A phenylalanine, set on a helix among aliphatic side chains and lysines, marked the middle of the site on this target, a UspA domain-containing protein from the TACK group. The binder was a helical minibinder of 64 residues. All structures and outcomes described here were computed, so they are forecasts of binding rather than measurements.

Target sequence: MKKSLYMNILVPLDGSKYSEKALIHACEMAKNYQSRLILVYVVEKSIPINLLDRKEYLEILRKFGNKVLTKGKETATKRGVDSKIVMKEGNVSSEIIKLAKKEQCNMIIVGSKGLGSAARLFLGSVSNKLANNSTCSILIVK

Starting binder sequence: SIIELIRELLDAPDDDPDLRELFKKFYKKLLDSGLSPEEQEEILEVADRFYKFTHEDDEEEEED

Here is the predicted structure of the unmutated complex.
Amino acid sequence: MKKSLYMNILVPLDGSKYSEKALIHACEMAKNYQSRLILVYVVEKSIPINLLDRKEYLEILRKFGNKVLTKGKETATKRGVDSKIVMKEGNVSSEIIKLAKKEQCNMIIVGSKGLGSAARLFLGSVSNKLANNSTCSILIVK
Amino acid sequence: SIIELIRELLDAPDDDPDLRELFKKFYKKLLDSGLSPEEQEEILEVADRFYKFTHEDDEEEEED
């Protein structure tokens, strides 16, 4: 087994149960490869045009992202896995792809899009863009 | 305001017994907000994400 091949594994989080499942799988892989996880939350710049105060709304989204990342880091730590948390702002798939290159990640582990009653999942359409546009391995956890 | 309700949803304790009522109040205010249907859907998705993050044990979602 070439453990050095997967030194850095990127795990996008969005606070959903799907991204949490992806994180748990990533923790198991990181144990096997002695990898470090990079946990990323991307604050989308696309916000409703008529929302009253865009700055205040973005701060609320940042606060949520921080809660998601903090919980994710705690999960990794409890499972004995080294992790780094990162928050980005911008287009979700673009920021994830850029971060994977910057951190020299060999794999991105991401949750799948749900088909339930939810109107949209944060990472659903992103999974397709990552599969089509990323230069490293993509693992989609269902 | 709707922003204040969104903040309350985010800041509610994980075991807040009033969270469902807060979400219902948020939903009613969203419908009366004057936002377009597309804008309402986007904001509702955010609020739903906050609610589900706080309530990890939603039976329908947990067992899938």

That phenylalanine was F64. In the starting model, binder helices 1 and 3 lay against it and the neighbouring target residues I60, K63 and K67, while helix 3 also reached the target's P48–N50 loop. Each design below was made from the current lead, initially the starting binder, and compared with it. All swaps refer to binder residues.

The first design, I3->Y/R49->Y/F50->W/F53->L, was predicted to be severely damaging. Binder I3 had rested on target L51, L52 and E56, and the other three residues had all met target F64. The variant could not be placed reliably. Larger rings and the loss of F53 may have disturbed the fit around F64, but no swap could be singled out.

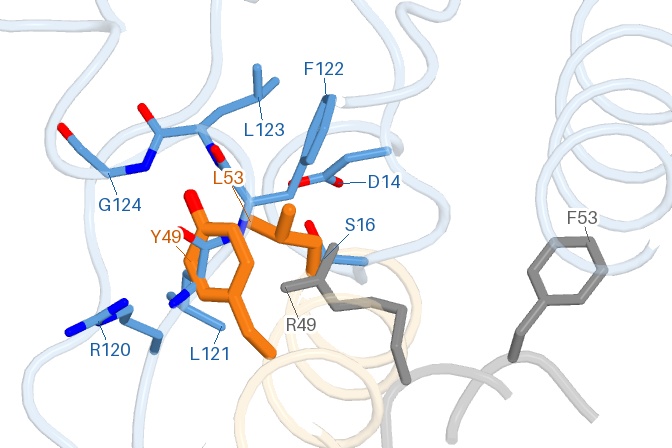
R49->Y and F53->L, overlaid on the earlier pose near target D14, S16 and R120–G124, with old side chains gray, new ones orange and target residues blue. The close-ups each come from a single predicted structure, whose polar contacts are dashed; some don't hold up in repeat predictions, and the text doesn't count them.

With L35->Q/E39->Y, predicted affinity decreased. Both original residues had touched target N50, and E39 had also hydrogen-bonded to its side chain and to the backbone of I49 and N50. No dependable binding mode emerged, possibly because tyrosine could not reproduce the carboxylate's bonds to the loop.

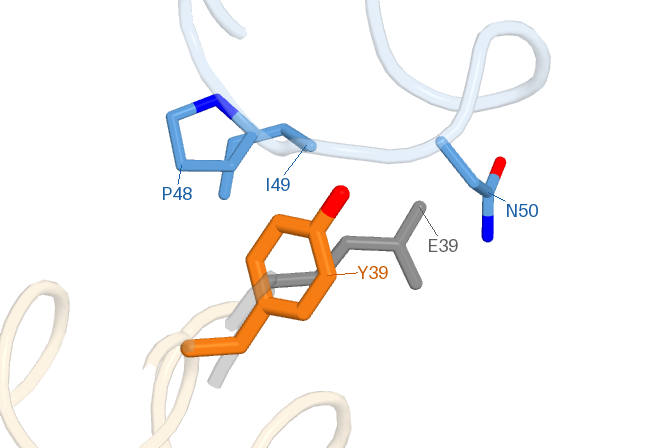
E39->Y beside target P48, I49 and N50.

The pair I3->Y/E61->S was predicted to destabilize the complex. It put a bulky polar ring against the target's L51 and L52 and removed the salt bridge between binder E61 and target K17. Either change could have mattered, and the modelled placement was too uncertain to tell.

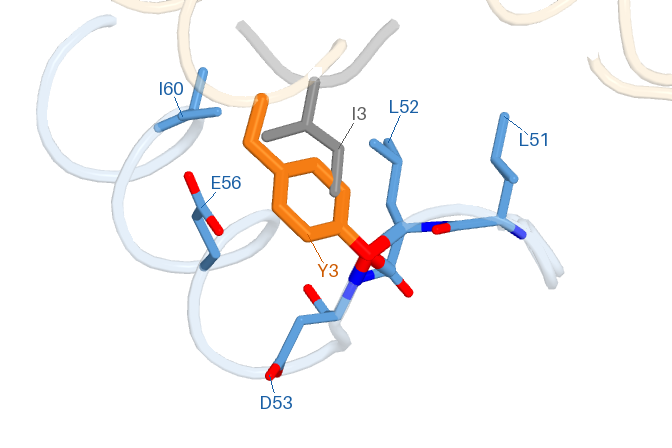
I3->Y near target L51, L52, D53, E56 and I60.

For E42->L/R49->Q, the modelled interaction got weaker. Binder E42 had leaned on target P48, and R49 on target F64. Glutamine offered less reach than arginine and no charge, a plausible cost, although the new contacts could not be established.

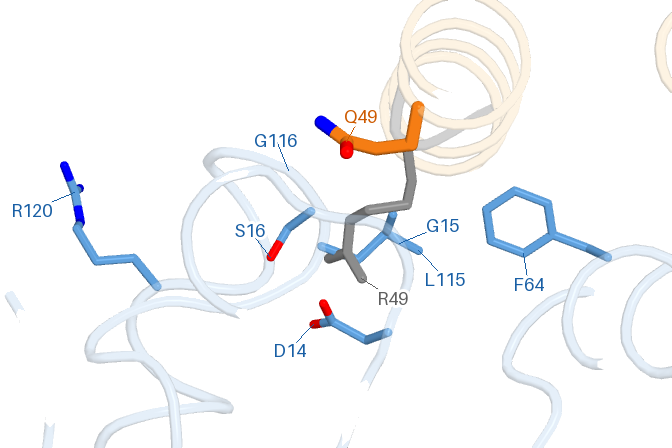
R49->Q near target D14, G15, S16 and F64.

On its own, E39->Y was predicted to be damaging. The binder again lacked a settled position, showing that this swap sufficed for a setback without L35->Q. Loss of the hydrogen bonds to the target loop, or the bulk of the ring, was a likely cause.

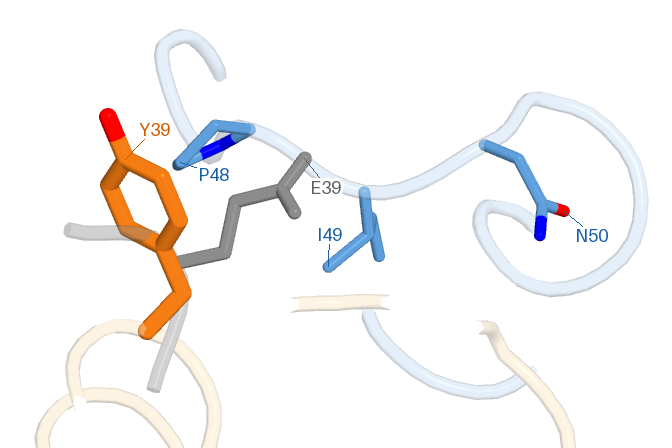
The single swap E39->Y next to target P48, I49 and N50.

The swap F50->I was predicted to be advantageous. The phenylalanine had contacted target I60 and F64, whereas isoleucine kept only F64. Since the gain came with less contact, a compact hydrophobic side chain may simply have let the helix seat more comfortably. This design became the current lead.

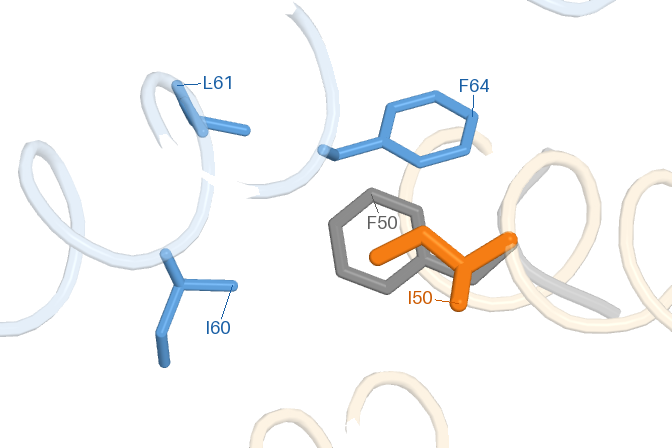
F50->I with target I60, L61 and F64.

With D11->L, predicted affinity decreased sharply. Binder D11 had formed a salt bridge with target K63, which leucine could not replace, and no trustworthy complex was obtained. This isolated swap suggested that a negative charge was valuable beside the target's lysines.

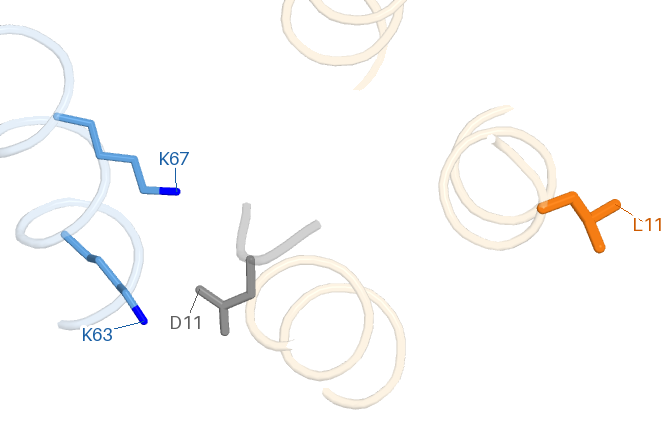
D11->L, superimposed on the earlier pose, near target K63 and K67.

The combination E4->Q/L35->S/E39->L was predicted to destabilize the complex greatly. In the current lead, binder E4 sat near the like-charged target E56, L35 had no lasting contact, and E39 only grazed the P48–N50 loop. Such modest contacts did not account for the size of the loss, and the variant's orientation was unresolved.

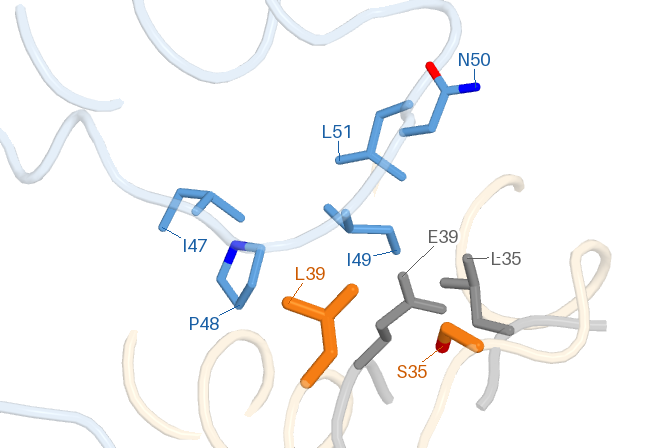
E39->L and L35->S beside the target segment I47–L51.

For L10->V/R49->N/F53->L, the modelled interaction got much weaker. All three original residues had touched target F64. L10 also met target I60, K63 and K67, R49 reached D14 and G15, and F53 lay among G15, K67, V68 and K71. Shrinking them together probably left the centre of the site poorly covered, though there was no reliable structure to confirm it.

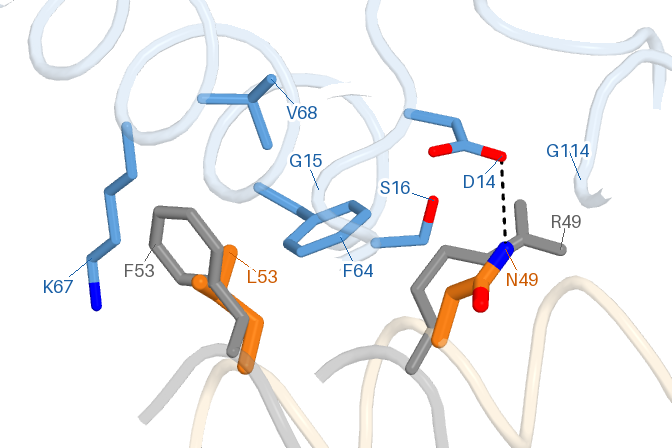
F53->L and R49->N near target D14, G15, F64, K67 and V68.

The swap V46->A was predicted to be highly damaging. Binder V46 had only brushed target Y57 and L61, yet the alanine variant found no convincing placement. The contacts alone did not explain this; valine may have filled space that supported the surrounding hydrophobic packing.

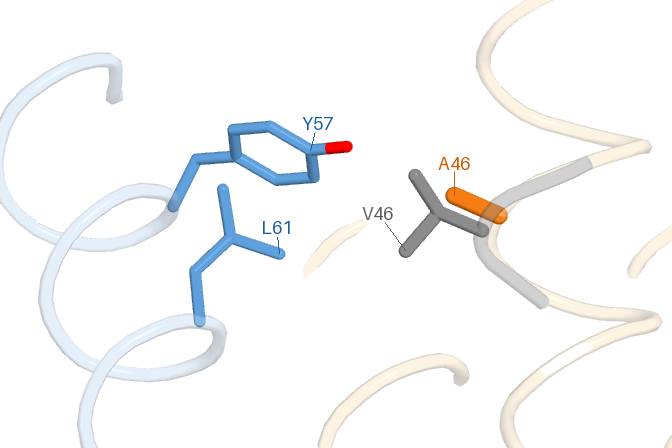
V46->A facing target Y57 and L61.

With E21->R/E45->N/E56->R/D57->Q, predicted affinity increased. Binder positions 21 and 57 had no regular contact before or after, and position 45 lost its contact with target A118. Binder E56 had skimmed target K17, while R56 lightly touched K17, E20 and K71. Making this acidic binder less negative may have helped, but no swap was tested alone. All four were carried forward.

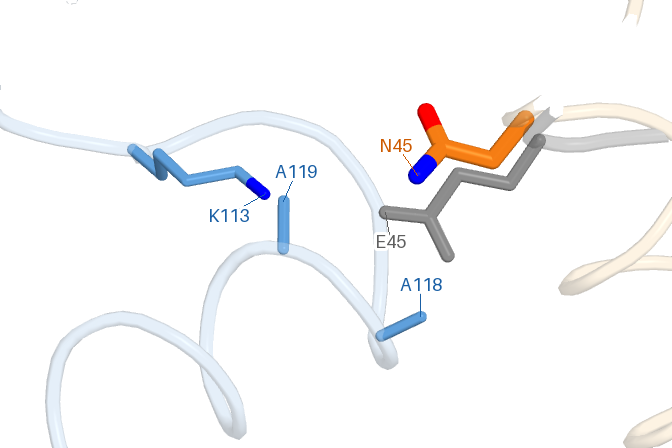
E45->N near target K113, A118 and A119.

The pair R7->M/I50->F was predicted to destabilize the complex severely. Binder R7 had lain against target I60 and formed a salt bridge with target E56, and I50 had touched F64. The resulting arrangement was uncertain. The loss agreed with the earlier preference for isoleucine at position 50, but the share due to methionine was unknown.

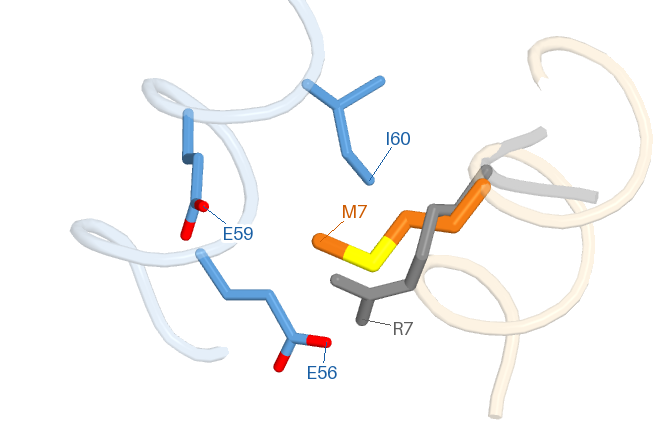
R7->M near target E56, E59 and I60.

For I3->L/L9->I, the modelled interaction got stronger. Binder I3 had contacted target D53, E56 and Y57; leucine kept these and added L52 and I60, perhaps because it branches farther from the backbone. Position 9 stayed out of the interface, while binder I43 gained target Y57 and N45 gained A118. Leucine was the likelier contributor, though it was not isolated, and both swaps entered the current lead.

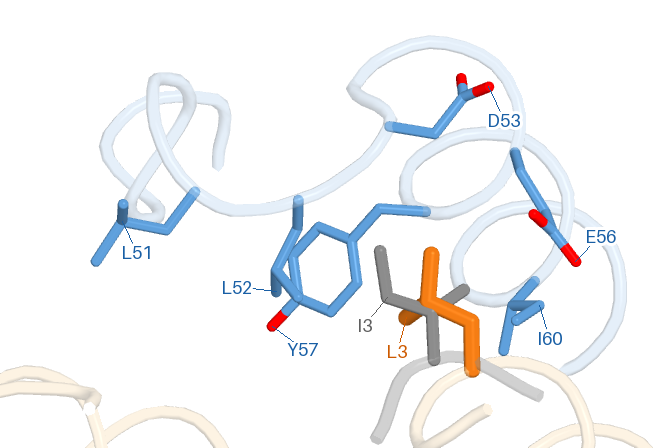
I3->L among target L52, D53, E56, Y57 and I60.

The swap I43->F was predicted to be damaging. Isoleucine had touched target L52 and Y57, whereas the ring touched L51 and Y57. Binder E42 gained a hydrogen bond to Y57, but L35 lost target L51 and N45 lost A118. The larger side chain appeared to rearrange the packing at a net cost.

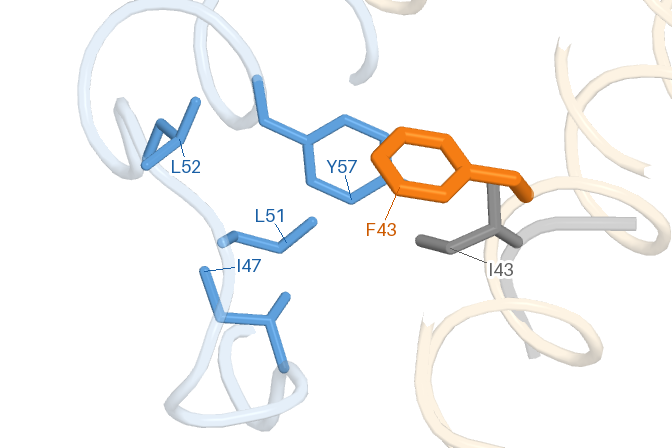
I43->F near target I47, L51, L52 and Y57.

The combination L19->A/E38->A/D48->E was predicted to stabilize the complex. None of these positions held a persistent target contact, before or after. Binder R7 even lost its salt bridge with target E56 and came near the like-charged K63. The contacts thus gave no explanation, although an effect on the binder's own helices was possible. This design became the current lead.

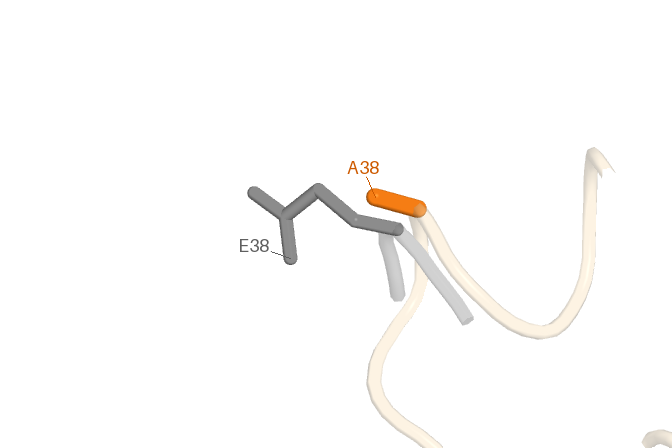
E38->A, with no target residue near enough to be drawn.

With L10->R/F53->Y, predicted affinity decreased steeply. Binder L10 had rested on target K63, F64 and K67, with a backbone hydrogen bond to K67, and F53 had occupied the patch around F64 and V68. The variant could not be positioned with confidence. Arginine would have brought positive charge among lysines, and tyrosine a hydroxyl into a partly nonpolar spot; either might have been responsible.

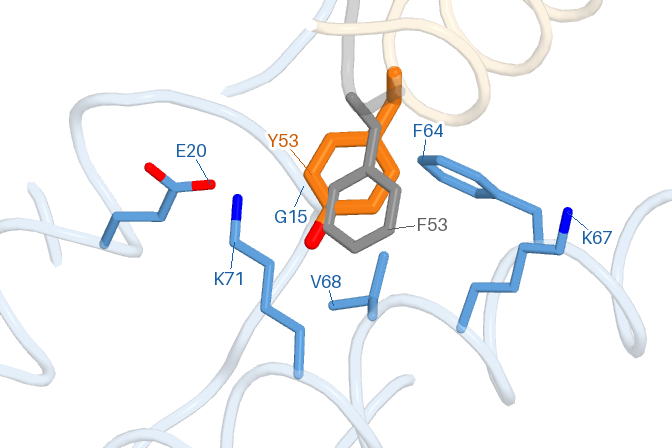
F53->Y near target G15, E20, F64, K67, V68 and K71.

The best design overall was the lead obtained with L19->A/E38->A/D48->E, which also carried F50->I, E21->R/E45->N/E56->R/D57->Q and I3->L/L9->I. Its predicted affinity was far higher than that of the starting binder, and its interface was modelled with confidence.

Final binder sequence: SILELIREILDAPDDDPDARRLFKKFYKKLLDSGLSPAEQEEILNVAERIYKFTHRQDEEEEED

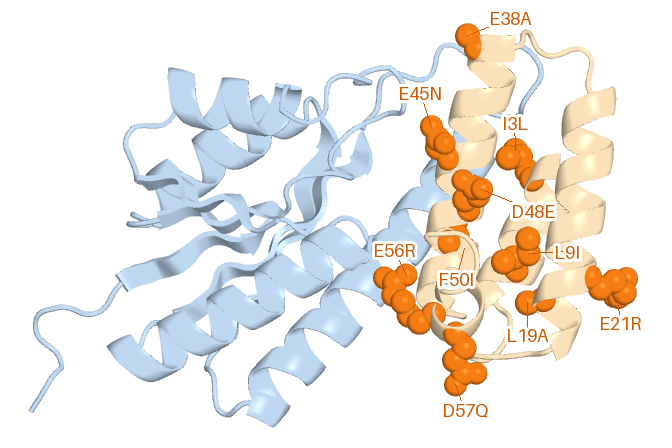
The whole final complex, with the target pale blue, the binder pale orange and side chains that differ from the start as orange spheres.

Taken together, the predictions favored hydrophobic cover of target F64 by binder L10, I50 and F53, with isoleucine preferred to phenylalanine at 50. They favored aliphatic side chains alongside: L3 and I6 at target I60, I43 at L52, and V46 at L61. Around this core, the best model paired binder D11 with target K63, R49 with D14, and R56 with E20, and the two arginines also hydrogen-bonded to the backbone of target G114 and G15, respectively. Single swaps argued against removing the charge at 11, trimming 46 to alanine, and placing aromatic rings at 39, 43 or 50. Tyrosine at 3 and replacements at 7, 10, 49 and 53 were disfavored only in combinations, so the case against each was less certain.